# Editing a minibinder against a bacterial DUF4298 protein

The target was a bacterial DUF4298 domain-containing protein.

Target sequence: MEQAERIRQMEQRLEKASAATMELSAALDKYLDVQEAIKMLSDYYGSEDWKKDFADDEAGLLPSDLKRGVLSEDGIWNLLSDCQELNVRLREAITKM

Starting minibinder sequence: QSPARRRLNRIFLRKLARAVEAARSGRRPVHEARLAEEQAARFYDMFSPEERRVFERLARQLQ

Co-folded model of the target and the binder:
């Protein structure tokens, strides 16, 4: 009776911990996969190329069907802010485990 | 400078000002304001002389 309940509880803990570990591992892989893209977006933001592209967009010289969220005031700004917060959170999580 | 650029500069400086105030009041971590400063600094050469003075004043408040 007590043995079966102990085993049942430990099995539930194992299942929950294993699932959470797997989900975090997969999400971390995706985040690591986009680090080069993040670096390129960061280098682009406020660069001479970015300024030219922004000026050309304002002048109506870009194709009308071109997605240009990277030229907005929020797109890259918010991504870089979110990445910093996530990186801080990851570092703090490791030190608290 | 164009109206779009002036609007953009004003938005960046407003973001920085809010982040600096939040950090100085203790409401938010200082690293958020330092990132806002770093991001706004990428556009420093687009700022007018007056906008540069505002940026520099805000940056000094983080020292």
């Amino acid at each position: 009776m007590e043995q079966a309940e102990r085993i049942r509880q430990m099995e539930q803990r194992l299942e929950k911990a294993s699932a959470a570990t797997m989900e975090l591992s997969a999400a971390l892989d995706k985040y690591l996969d986009v680090q080069e893209a993040i670096k390129m977006l960061s280098d682009y933001y406020g660069s001479e190329d970015w300024k030219k592209d922004f000026a050309d967009d304002e002048a109506g010289l870009l194709p009308s069907d071109l997605k240009r969220g990277v030229l907005s005031e929020d797109g890259i700004w918010n991504l870089l802010s979110d990445c910093q917060e996530l990186n801080v959170r990851l570092r703090e999580a490791i030190t608290k485990m | 400078q164009s109206p779009a650029r002036r609007r953009l500069n004003r938005i960046f400086l407003r973001k920085l000002a809010r982040a600096v105030e939040a950090a100085r009041s203790g409401r938010r971590p200082v690293h958020e304001a330092r990132l806002a400063e770093e991001q706004a600094a990428r556009f420093y050469d687009m700022f007018s002389p007056e906008e540069r003075r505002v940026f520099e004043r805000l940056a000094r408040q983080l020292q």

All structures and binding effects described here were predicted by computation, and none was measured.

## Round 1

The edit was valine in place of the binder's Arg5, a first-helix residue that only grazed target Phe54 and Glu58. Introducing it gave an improvement in predicted binding, and this variant became the template, the design on which further edits were made. Val5 held no steady contact with the target, so the contacts did not explain the gain.

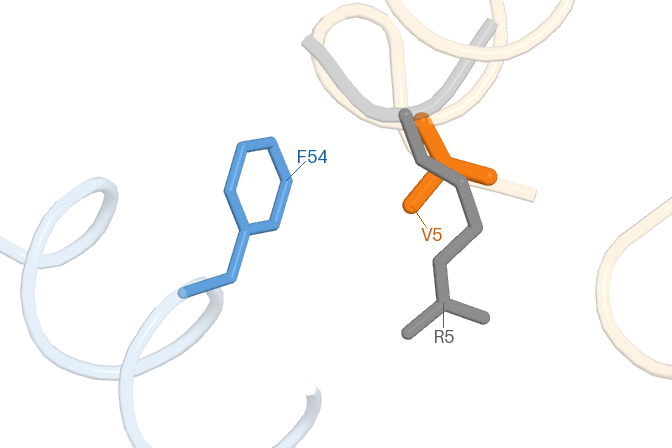
Valine (orange) in place of binder Arg5 (gray), with target Phe54 (blue). These views use one predicted model apiece and draw its polar contacts as dashes; a bond that most other predictions lack is treated as absent in the text.

## Round 2

The binder's second helix received histidine in place of Glu32 and asparagine in place of Arg42. Glu32 had sat near the target's like-charged Glu85, while Arg42 had hydrogen-bonded to target Ser42 and rested against Tyr45. The pair was a large loss for predicted binding and was dropped. No reliable pose emerged. Asparagine may have been too short to replace arginine's contacts, but neither edit was tested alone.

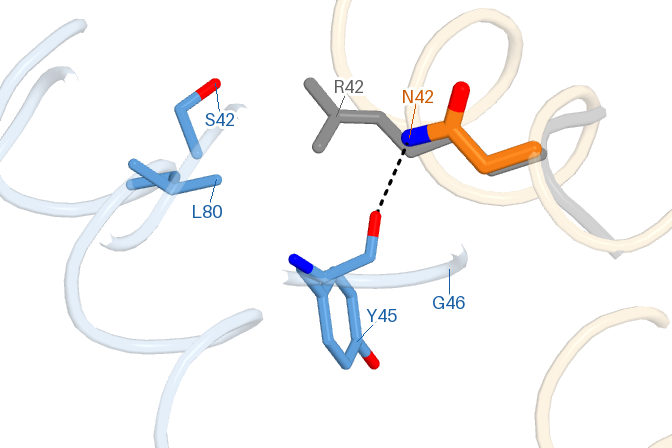
Asparagine in place of binder Arg42, with target Ser42, Tyr45, Gly46 and Leu80.

## Round 3

This round put arginine in place of Lys15, which lay against target Glu73 and Trp77, and serine in place of His31, which touched target Val88. The predicted consequence was that binding worsened sharply, so the template stood. The binder could not be placed with confidence, leaving the cause unresolved.

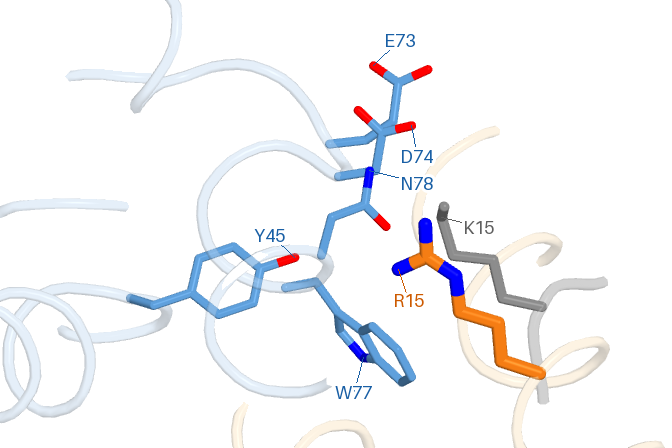
Arginine in place of binder Lys15, with target Glu73, Asp74, Trp77 and Asn78.

## Round 4

The edits were methionine in place of Leu8 and threonine in place of Leu35. Leu8 had nestled against target Trp50, Phe54 and Glu73, and Leu35 against target Ser81 and Gln84. Scoring the pair suggested poorer binding, and neither edit was kept. The pose was uncertain, though either site may have preferred leucine's shape.

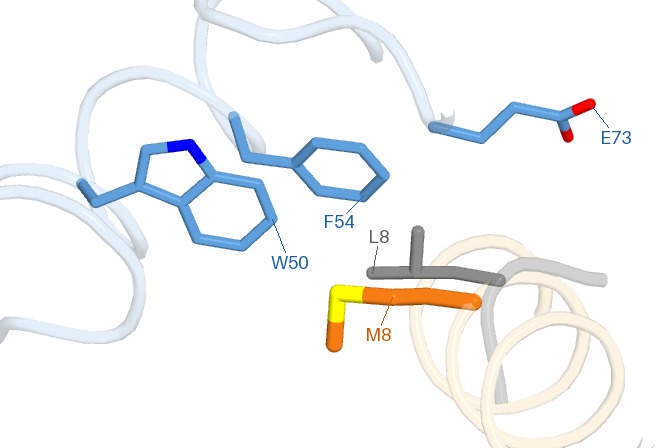
Methionine in place of binder Leu8, with target Trp50, Phe54 and Glu73.

## Round 5

The second helix took leucine in place of Gln39, which had touched target Trp77 and Leu80 and hydrogen-bonded to Ser81 and the Trp77 backbone. The computed outcome was a gain in binding, and Leu39 joined the template.

Leucine gave up those hydrogen bonds but still leaned on Trp77. Elsewhere, binder Arg42 gained a backbone hydrogen bond to target Lys51, and binder Lys15 lost its packing against target Glu73. A nonpolar neighbor probably suited the tryptophan ring better than an amide, which must shed water to be buried.

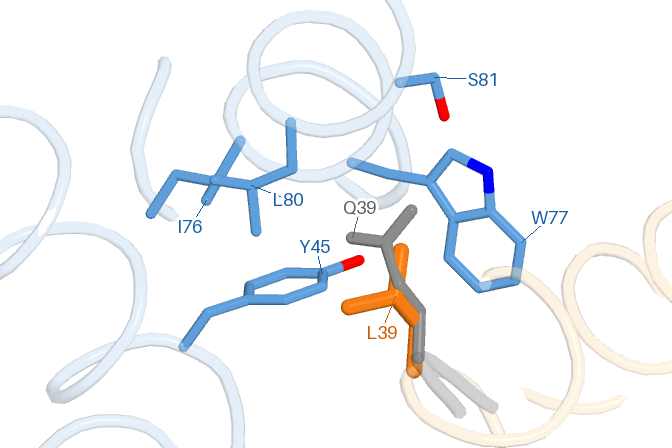
Leucine in place of binder Gln39, with target Trp77, Leu80 and Ser81.

## Round 6

Next came asparagine in place of Phe12, whose ring reached from the first helix to target Tyr45, Glu73 and Trp77. Checked in silico, it looked like a wash, and the template kept phenylalanine.

Asn12 touched only Trp77. However, binder Ala4 and Lys15 gained hydrogen bonds to target Glu58 and Glu73, respectively, and binder Leu39 reached target Tyr45. These adjustments may have offset the missing ring.

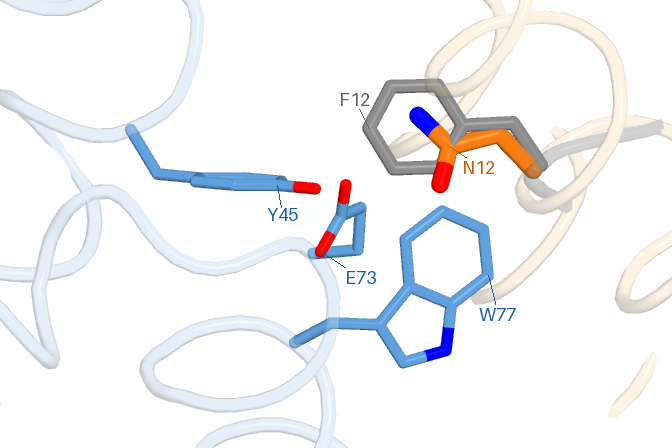
Asparagine in place of binder Phe12, with target Tyr45, Glu73 and Trp77.

## Round 7

This round combined isoleucine in place of Phe43 with methionine in place of Asp45, both on the second helix. Phe43 had covered target Tyr45, Gly46 and Trp50, while Asp45 had formed a salt bridge with target Lys51 near the like-charged Glu48. Introducing both brought a steep decline in predicted binding, and they were discarded. No dependable pose was found. Losing the flat ring, the charge pair or both could have been responsible.

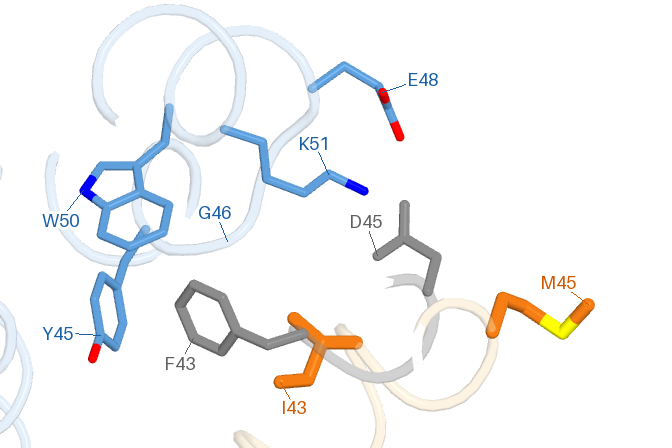
Isoleucine and methionine in place of binder Phe43 and Asp45, with target Tyr45, Glu48, Trp50 and Lys51.

## Round 8

The edits were lysine in place of Leu8 and tryptophan in place of Phe43. Both old residues had touched target Trp50, within an aromatic patch that included Tyr45 and Phe54. Together the edits were a heavy loss for modelled binding, and the template was unchanged. The pose was unresolved, but the patch plausibly tolerated added charge or bulk poorly.

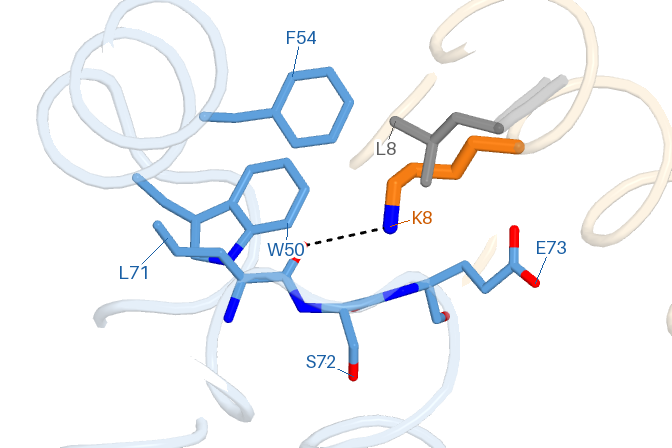
Lysine in place of binder Leu8, with target Trp50, Phe54 and Glu73.

## Round 9

Here the binder carried isoleucine in place of Phe12, which had contacted target Tyr45, Glu73 and Trp77, and serine in place of Leu35, which had contacted target Ser81 and Gln84. The consequence was that predicted binding worsened greatly, and the pair was set aside. There was no trustworthy pose to inspect. Since position 12 had tolerated losing its ring, suspicion fell on the small, polar serine, without proof.

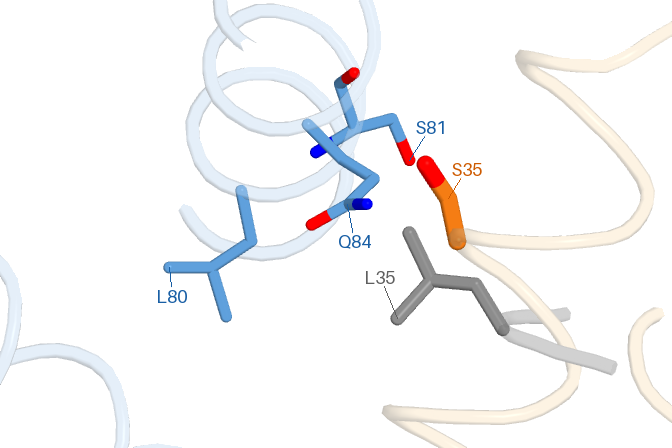
Serine in place of binder Leu35, with target Leu80, Ser81 and Gln84.

## Round 10

This round put arginine in place of Ile11, which rested on target Glu73, and tyrosine in place of Glu32, which lay near target Glu85. Scoring suggested essentially unchanged binding, so the template stayed. Arg11 kept the packing and added a salt bridge to Glu73, while Tyr32 merely brushed target Ser81 and Gln84. Charge pairs may have counted for little here, as water often screens them.

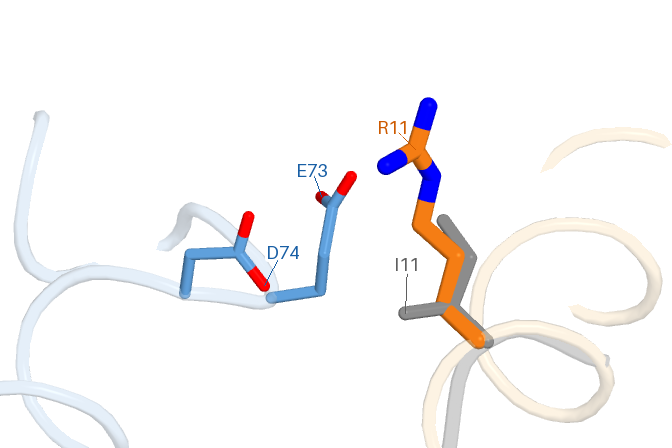
Arginine in place of binder Ile11, with target Glu73 and Asp74.

## Round 11

Arginine in place of Ile11 was now paired with histidine in place of Phe12. Both old residues had touched target Glu73, and Phe12 had also met target Tyr45 and Trp77. The predicted outcome was a gain in binding, and both edits entered the template.

Arg11 again bridged to Glu73, while His12 hydrogen-bonded to Tyr45 and lay against Trp77. A ring able to both pack and hydrogen-bond may have helped, although histidine was never tested alone.

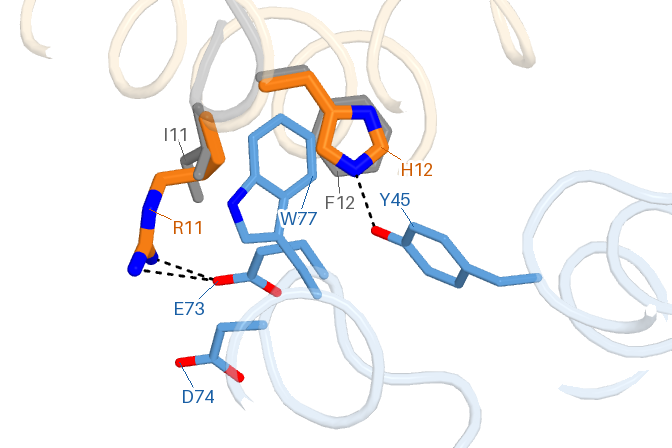
Arginine and histidine in place of binder Ile11 and Phe12, with target Tyr45, Glu73 and Trp77.

## Round 12

The edits were phenylalanine in place of Val5, which scarcely reached target Phe54 and Glu58, and arginine in place of Lys15, which leaned on target Trp77. Checked in silico, the pair looked like a downgrade and was not retained.

Phe5 met target Lys51, Phe54 and Ala55, and Arg15 added a salt bridge to target Asp74. Binder Leu39 also gained contact with target Tyr45 and Leu80. These added contacts left the decline unexplained.

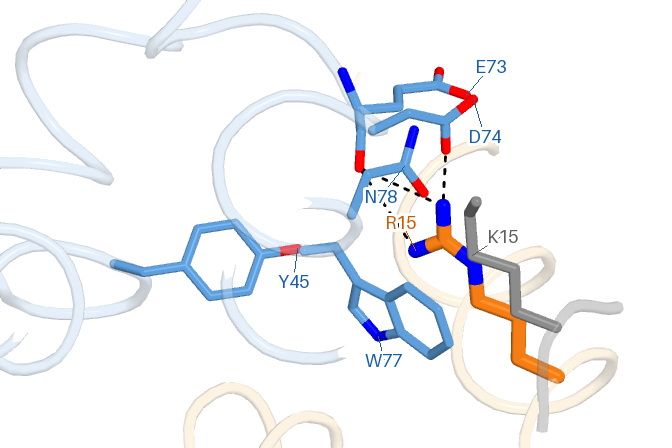
Arginine in place of binder Lys15, with target Glu73, Asp74 and Trp77.

## Round 13

The first helix took valine in place of Arg11 and isoleucine in place of His12. Arg11 had formed a salt bridge with target Glu73, while His12 had hydrogen-bonded to target Tyr45 and touched Trp77. Introducing the pair gave a large improvement in predicted binding, and it became the template.

Val11 packed against target Glu73 and Asp74, and Ile12 against Trp77. Binder Arg7 took over the bridge to Glu73, while binder Lys15 and Ala40 gained packing against Asp74 and Trp77, respectively. The compact, nonpolar pair may have let the helices settle more snugly.

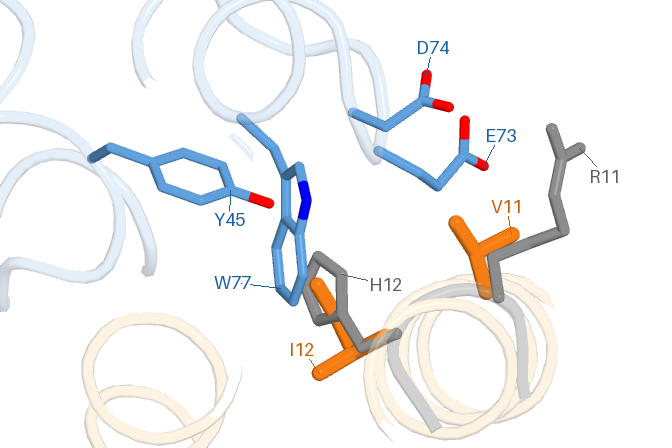
Valine and isoleucine in place of binder Arg11 and His12, with target Tyr45, Glu73, Asp74 and Trp77.

## Round 14

The single edit was glutamate in place of Leu8, which sat against target Trp50, Phe54 and Glu73. It was a severe loss for predicted binding, so leucine stayed. No credible pose remained. A carboxylate was probably costly to bury against aromatic rings, especially beside another negative charge.

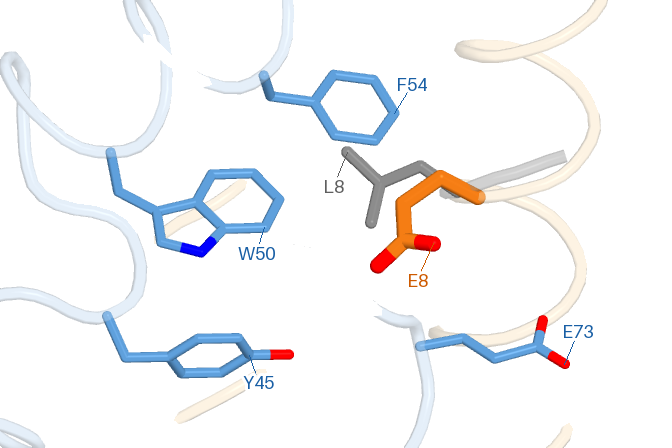
Glutamate in place of binder Leu8, with target Trp50, Phe54 and Glu73.

## Round 15

This round put arginine in place of Ala4, which touched target Phe54 and Glu58 from the start of the first helix. In the prediction, binding held about level, and the template kept alanine. Arg4 preserved those contacts and added a salt bridge to target Asp57, perhaps worth no more than the cost of restraining a flexible side chain.

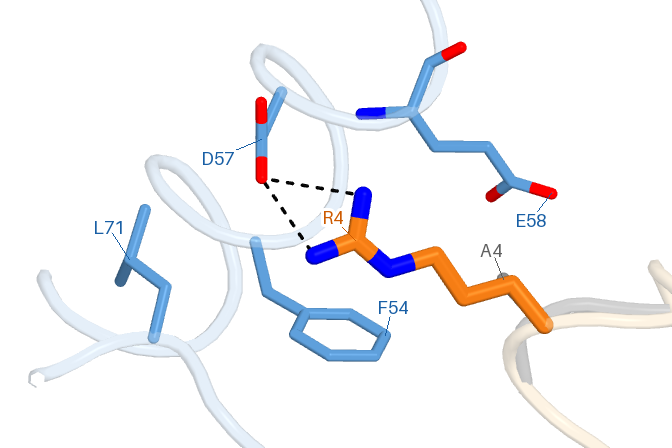
Arginine in place of binder Ala4, with target Phe54, Asp57 and Glu58.

## Round 16

The edits were arginine in place of Lys15, which engaged target Asp74, Trp77 and Asn78, and phenylalanine in place of Leu35, which touched target Gln84. Scoring suggested poorer binding, and the template stood.

Arg15 reproduced lysine's contacts, and Phe35 spread across target Leu80, Ser81 and Gln84. However, binder His31 lost its packing and backbone hydrogen bond with Gln84, and binder Glu32 pressed against target Glu85. The larger ring may have shifted this end of the helix, though its effect was not isolated.

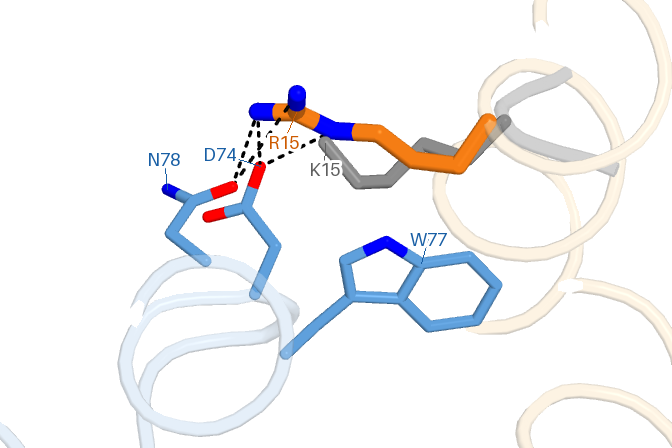
Arginine in place of binder Lys15, with target Asp74, Trp77 and Asn78.

## What the predictions favored

The best design came from round 13 and was predicted to bind far better than the start. It differed by carrying Val5, Val11, Ile12 and Leu39.

Its sequence: QSPAVRRLNRVILRKLARAVEAARSGRRPVHEARLAEELAARFYDMFSPEERRVFERLARQLQ

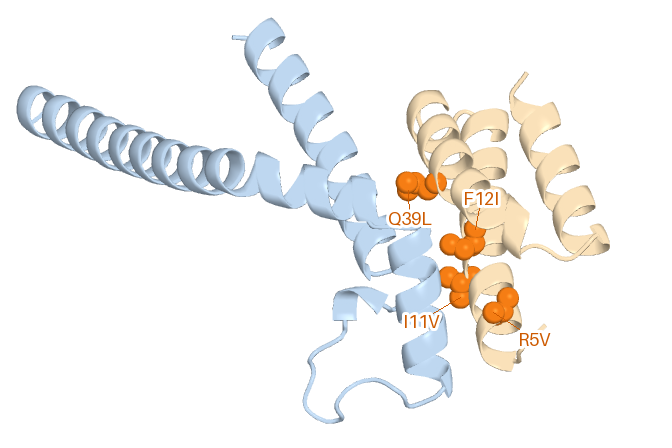
The whole final complex, with the target pale blue, the binder pale orange and side chains that differ from the start as orange spheres.

The predictions favored nonpolar packing on two aromatic parts of the target. Around target Trp77, they preferred leucine at binder position 39 and, as a pair, Val11 and Ile12. Around target Tyr45, Trp50 and Phe54, they favored keeping binder Leu8 and, on evidence from paired edits only, Phe43.

Polar contacts bordered these patches. Binder Arg7, Lys15, Arg28 and Asp45 formed salt bridges with target Glu73, Asp74, Glu85 and Lys51, respectively, and binder Arg42 supplied hydrogen bonds.

The clearest thing to avoid was negative charge at binder position 8. Every pair that replaced binder Lys15, Leu35 or Phe43 also lowered predicted binding, and extra salt bridges or added bulk brought no dependable benefit.